Engineer: The target is 30S ribosomal protein S6 from Xanthomonadaceae, or possibly one domain of it: MANYQIALFTFTLSGDRSIGPTALTELWMRACGTSDVGVDRKESHREGRPVYTLYASRNLADLQGVETRLRTLLESAHLNASISPVYR

The starting design is a 65-residue minibinder: SRRERFRIKLKYLKRELKKFDPKSELGKRLLRIYLSAKKMYEKGINGDDAMEWLVLKAKKIKEEQ

The predicted pose of the binder on its target:
């Protein structure tokens, strides 16, 4: 049966900064207010930076508030992120 | 040390790879993960984050089995 999680945001980090899957999951859970979340990272070895993808339920409420909290939490972790919503 | 922890995780990936048929789709995906991790190690990349992402991907492949 297909999982109802969908990609909501992607982001990249500037510099040599990175975040691991455990820390990112905890951060994303805090932004969403739920543990029903997922994270992924696509590697890039050339001039591209790794791209992180953030998943949550299609029913997640207040996406603008979620995005605001996401930005705040990443900044608090000293991560300079370029965040893009995933257009559906 | 970070390099030693990285080497330990690289050994884990190699052991898991040996359990799969190298011609299978899961075996090919694990090989790609292992080669990526080995390349990072050879370049002196010792950050735990990248290796932890690769280990997570390998665990997800095992769960599909």

How does it sit on the target?

Analyst: Every structure and binding effect here is computed, not measured. The binder uses its third helix. Its Trp53 lies against the target's Gly20, Pro21, Leu24, Val39, Asp40, Arg41 and Tyr52, and hydrogen bonds to the Ile19 backbone. Binder Asp49 rests along the target's Ser18 to Gly20 loop, hydrogen bonding to Ser18 and the Gly20 backbone. Binder Glu52 leans on target Pro21, while binder Lys57 forms a salt bridge with target Asp40 and a hydrogen bond to the Arg41 backbone.

Engineer: What happens in the first round, with A50L and E52R in the binder?

Analyst: The pair is predicted to destabilize the complex greatly. Ala50 only grazes target Arg41 and Glu52 rests on Pro21, but the variant has no reliable placement. Added bulk or reversed charge could be responsible.

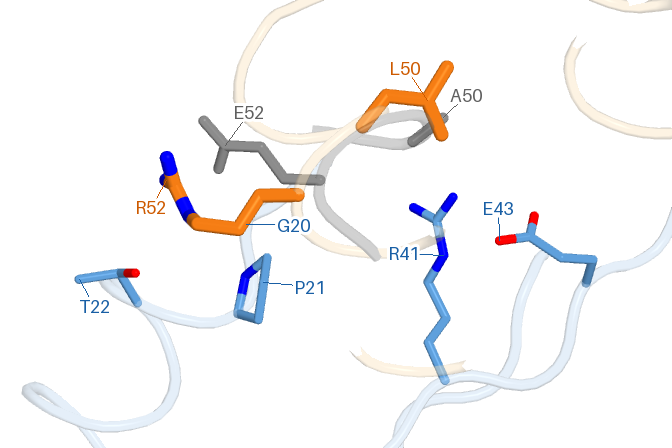
A50L and E52R are overlaid on the earlier pose near target Pro21 and Arg41, with old side chains gray, new ones orange and target residues blue. Each close-up shows one of several predicted models, with close polar atoms joined by dashes; a bond that most other predictions lack is treated as absent in the text.

Engineer: What about D49Q with W53L?

Analyst: That variant is far less likely to bind, by the model, and cannot be placed with confidence. Leucine lacks tryptophan's broad ring and its hydrogen bond donor, while glutamine changes the reach and charge beside target Ser18. Either could matter.

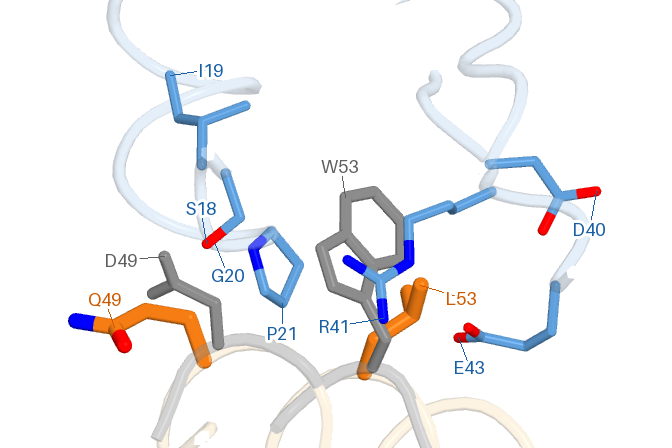
D49Q and W53L are overlaid on the earlier pose near target Ser18, Ile19 and Arg41.

Engineer: And E52K with W53N?

Analyst: It is computed to be highly unfavorable, with no dependable pose. Lysine reverses the charge beside target Pro21, and a small, polar asparagine probably cannot cover the surface that Trp53 spans.

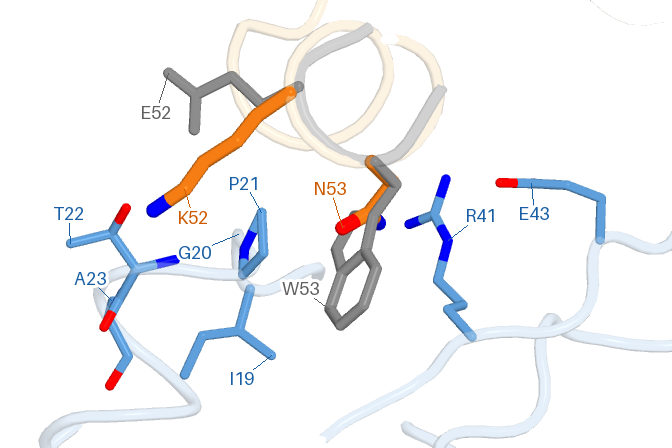
E52K and W53N appear on the earlier pose beside target Gly20, Pro21 and Arg41.

Engineer: How do W53M and K60F fare?

Analyst: They are predicted to destabilize the complex severely, leaving its arrangement uncertain. Lys60 only brushes target Val39, so trading the extensively packed Trp53 for flexible methionine seems the likelier cause, though this round cannot separate them.

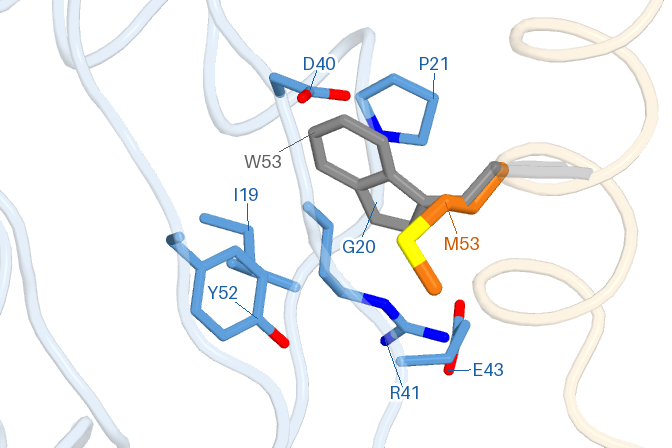
W53M is set on the earlier pose among target Pro21, Arg41 and Tyr52.

Engineer: What does W53I do alone?

Analyst: It makes binding far less likely, by the model, and no trustworthy pose emerges. Changing this position is thus enough to upset the interface. Isoleucine is hydrophobic too, which suggests the site needs tryptophan's flat shape, its bond to target Ile19, or both. The starting design remains the current lead.

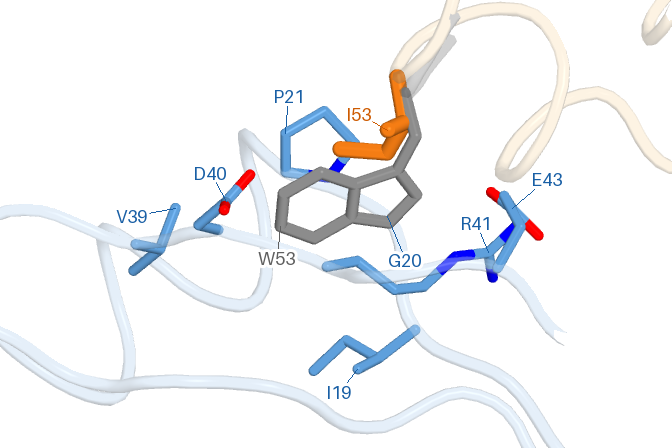
W53I is overlaid on the earlier pose near target Ile19, Pro21 and Val39.

Engineer: What about L56Y?

Analyst: It is predicted to stabilize the complex, and the variant becomes the current lead. Leu56 scarcely reaches target Pro21, whereas Tyr56 lies against both Pro21 and Val39. The longer aromatic side chain plausibly extends the nonpolar contact next to the binder's Trp53.

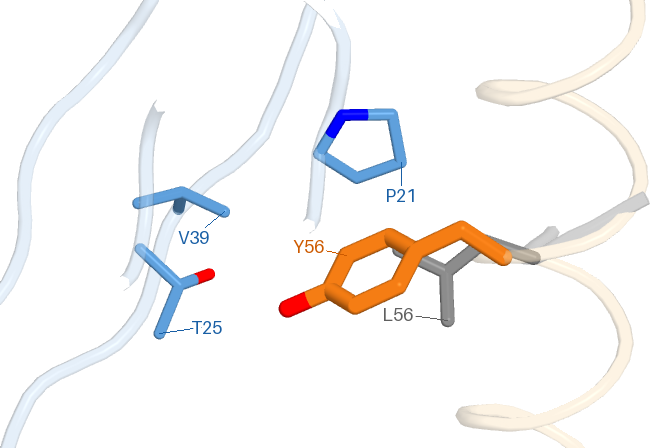
L56Y is shown with target Pro21, Thr25 and Val39.

Engineer: With Tyr56 in place, what does D49R do?

Analyst: It is computed to be unfavorable. In the current lead, Asp49 hydrogen bonds to target Ser18 and the backbones of Ile19 and Gly20. Arg49 instead pairs with target Asp40 and touches Tyr55, in a different pose. That salt bridge apparently does not make up for leaving the loop.

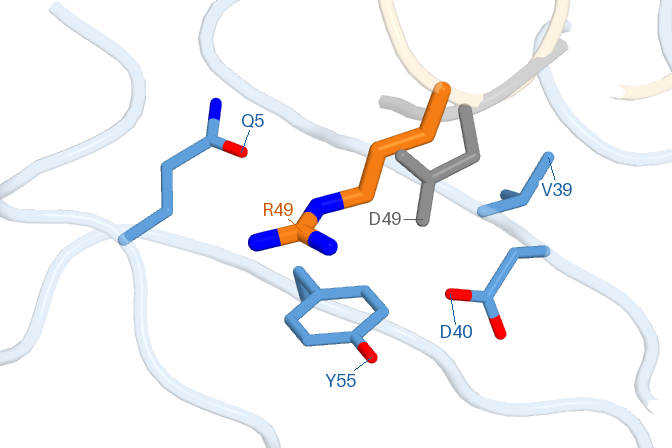
D49R is shown near target Asp40 and Tyr55, with the old binder overlaid on the new pose.

Engineer: And D49S together with K57R?

Analyst: The variant is less likely to bind, by the model. Ser49 hydrogen bonds to target Arg41 instead of the loop. Arg57 keeps the salt bridge to target Asp40 but loses lysine's bond to the Arg41 backbone. Either loss could contribute.

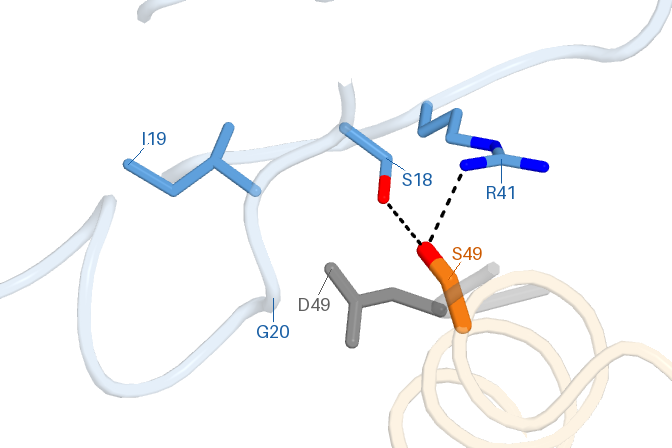
D49S is shown with target Ser18, Ile19, Gly20 and Arg41.

Engineer: What comes of N46G and D48E?

Analyst: They are computed to be favorable, and both enter the current lead. The contacts do not explain why. Binder position 46, in a loop, has no persistent target contact before or after. Glu48 gives up Asp48's salt bridge to target Arg41, and binder Asp49 loses its bond to the Gly20 backbone.

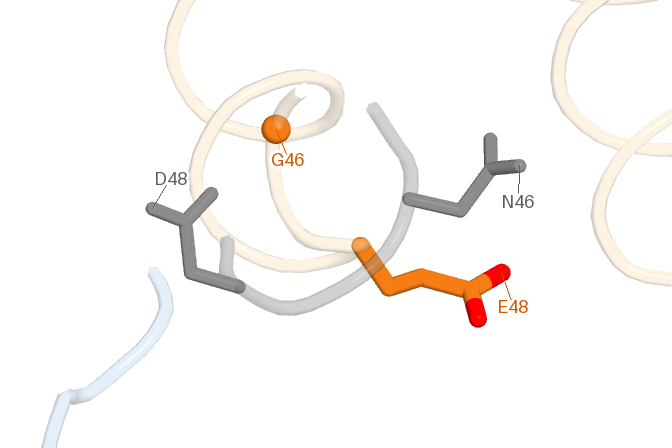
N46G and D48E are shown with the old binder overlaid on the new pose and no target residue near enough to draw.

Engineer: How about W53Q with Y56K?

Analyst: That pair is predicted to destabilize the complex greatly, and no credible pose remains. Both rings that cover target Pro21 and Val39 give way to flexible polar side chains, probably a poor match for that nonpolar surface.

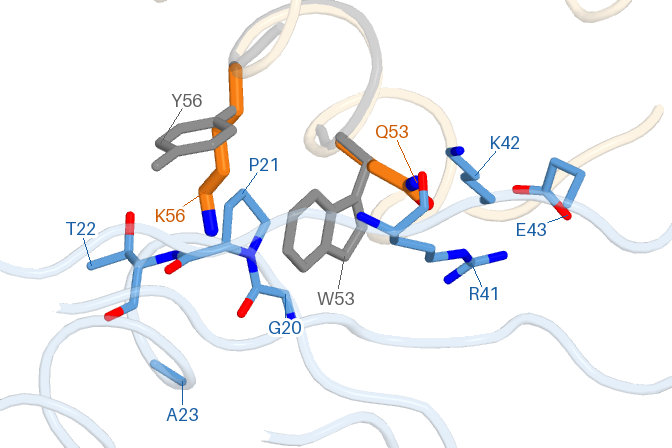
W53Q and Y56K appear on the earlier pose near target Pro21 and Arg41.

Engineer: What do E48D and E52D do?

Analyst: They make binding more likely, by the model, and are carried forward. Position 48 returns to aspartate without regaining a lasting contact, and Asp52 rests on target Pro21 as glutamate does. Both edits shorten a side chain and keep its charge, but their contacts reveal no clear cause, and neither can take sole credit.

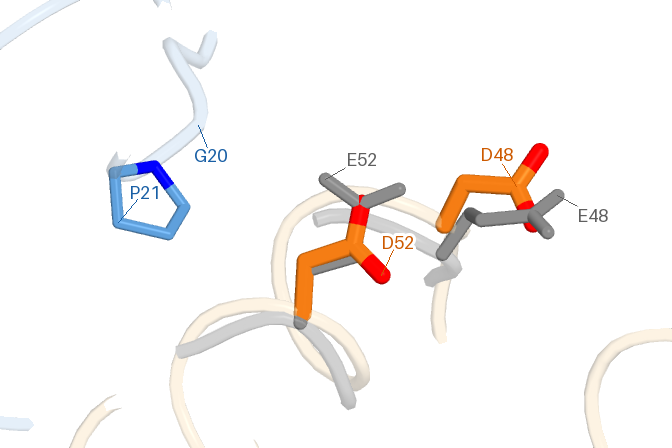
E48D and E52D are shown with target Gly20 and Pro21.

Engineer: And Y56F?

Analyst: It is computed to be about neutral, so the current lead keeps Tyr56. In that design the tyrosine also hydrogen bonds to the target's Val39 backbone. Phenylalanine loses this bond but still covers Pro21 and Val39, suggesting that the ring matters more than the hydroxyl.

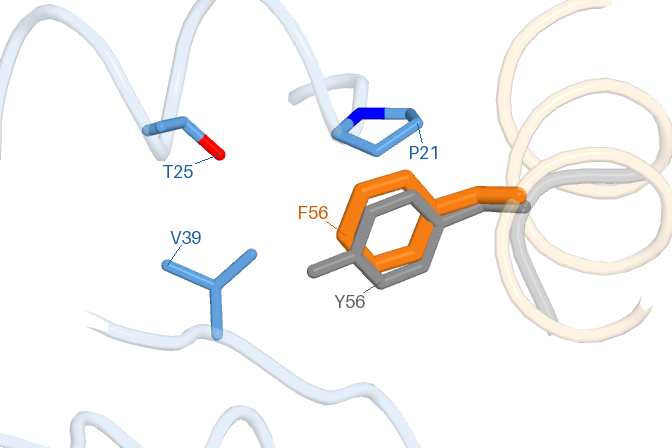
Y56F is shown beside target Pro21, Thr25 and Val39.

Engineer: What about the round with D49Q and W53Y?

Analyst: The result is computed to be highly unfavorable, with no reliable placement. Tyrosine is aromatic, but may not reproduce tryptophan's breadth or its bond to target Ile19. Since Asp49, the partner of target Ser18, changes too, tyrosine cannot be judged alone.

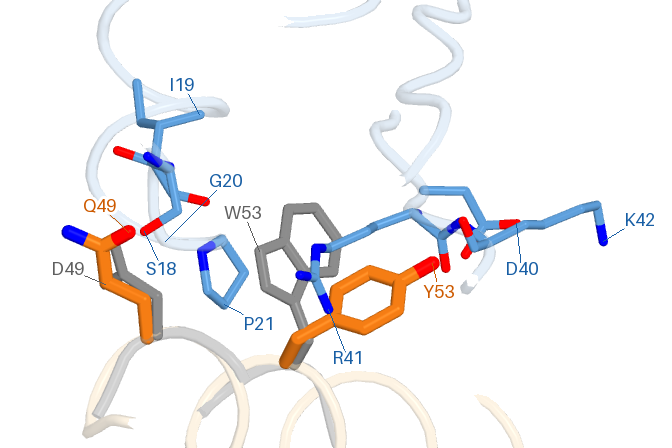
D49Q and W53Y are overlaid on the earlier pose near target Ser18, Ile19 and Arg41.

Engineer: How does W53N fare with Y56I?

Analyst: The variant is far less likely to bind, by the model, and its pose is uncertain. Both replacements are smaller, presumably leaving target Pro21 and Val39 poorly covered.

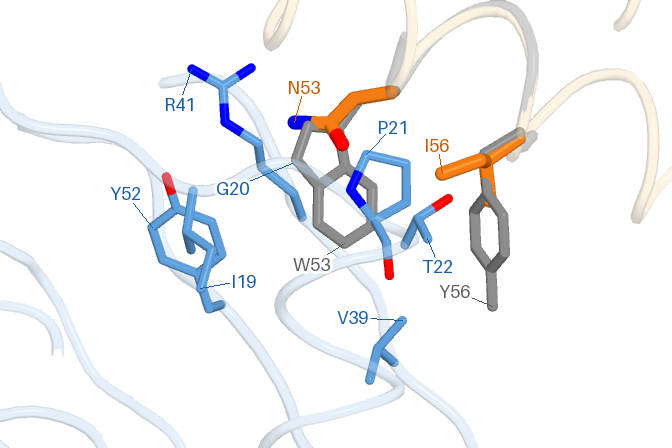
W53N and Y56I are set on the earlier pose by target Pro21, Val39 and Tyr52.

Engineer: What does D52M do?

Analyst: It is predicted to destabilize the complex. Methionine touches target Pro21 just as aspartate does, so that contact does not explain the difference. A short or acidic side chain may simply suit this position better.

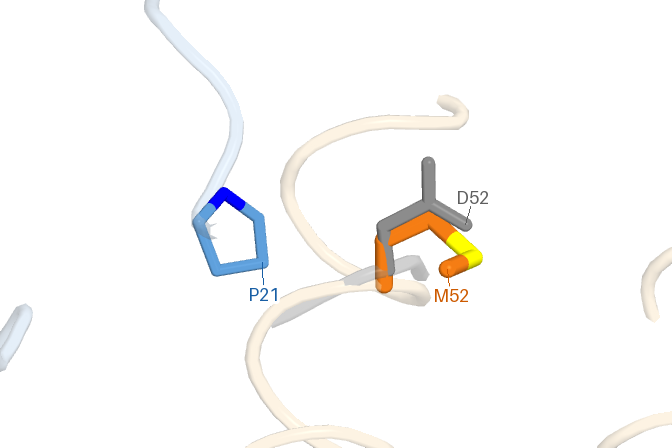
D52M is shown against target Pro21.

Engineer: And D52R with Y56E?

Analyst: Together they are computed to be strongly unfavorable, without a dependable pose. Arginine reverses the charge beside target Pro21, and glutamate puts a charge where a ring meets Pro21 and Val39. Both are plausible causes.

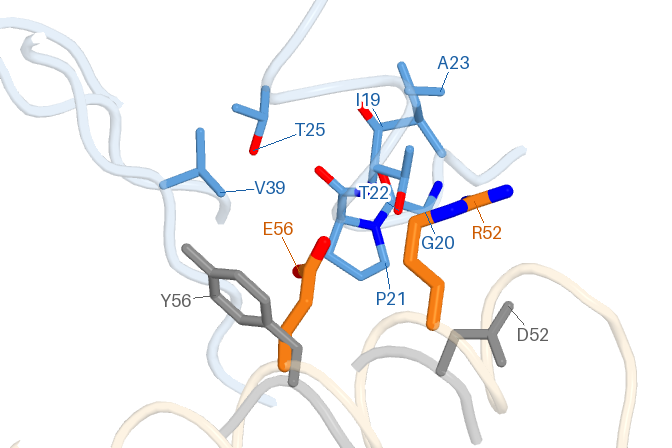
D52R and Y56E appear on the earlier pose near target Pro21 and Val39.

Engineer: Which design is best overall?

Analyst: The one carrying N46G, E52D and L56Y, which is far more likely to bind than the start, by the model, and has a confidently predicted interface: SRRERFRIKLKYLKRELKKFDPKSELGKRLLRIYLSAKKMYEKGIGGDDAMDWLVYKAKKIKEEQ

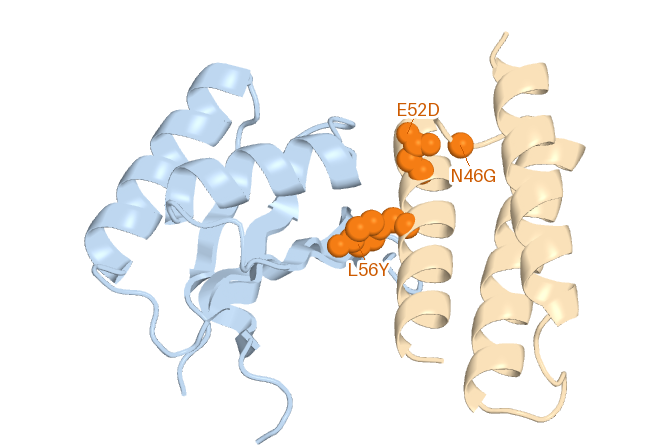
The whole final complex shows the target in pale blue and the binder in pale orange, with side chains that differ from the start as orange spheres.

Engineer: What does this target want from a binder?

Analyst: The predictions favor tryptophan at binder position 53, spanning the target from Gly20 and Pro21 across to Val39, Arg41 and Tyr52 while bonding to the Ile19 backbone. Beside it, they favor tyrosine or phenylalanine at 56 to cover target Pro21 and Val39. Around those rings, the preferred design has Asp49 on the target's Ser18 loop, Asp52 against Pro21, and Lys57 reaching Asp40 and the Arg41 backbone, though position 57 is never varied alone. Binder Gly46 accompanies a gain, but its role is unclear.

The predictions argue against replacing Trp53, and against arginine at 49 or methionine at 52. Positive charge at 52 and nonaromatic side chains at 56 also look unfavorable, although most of that evidence comes from paired edits.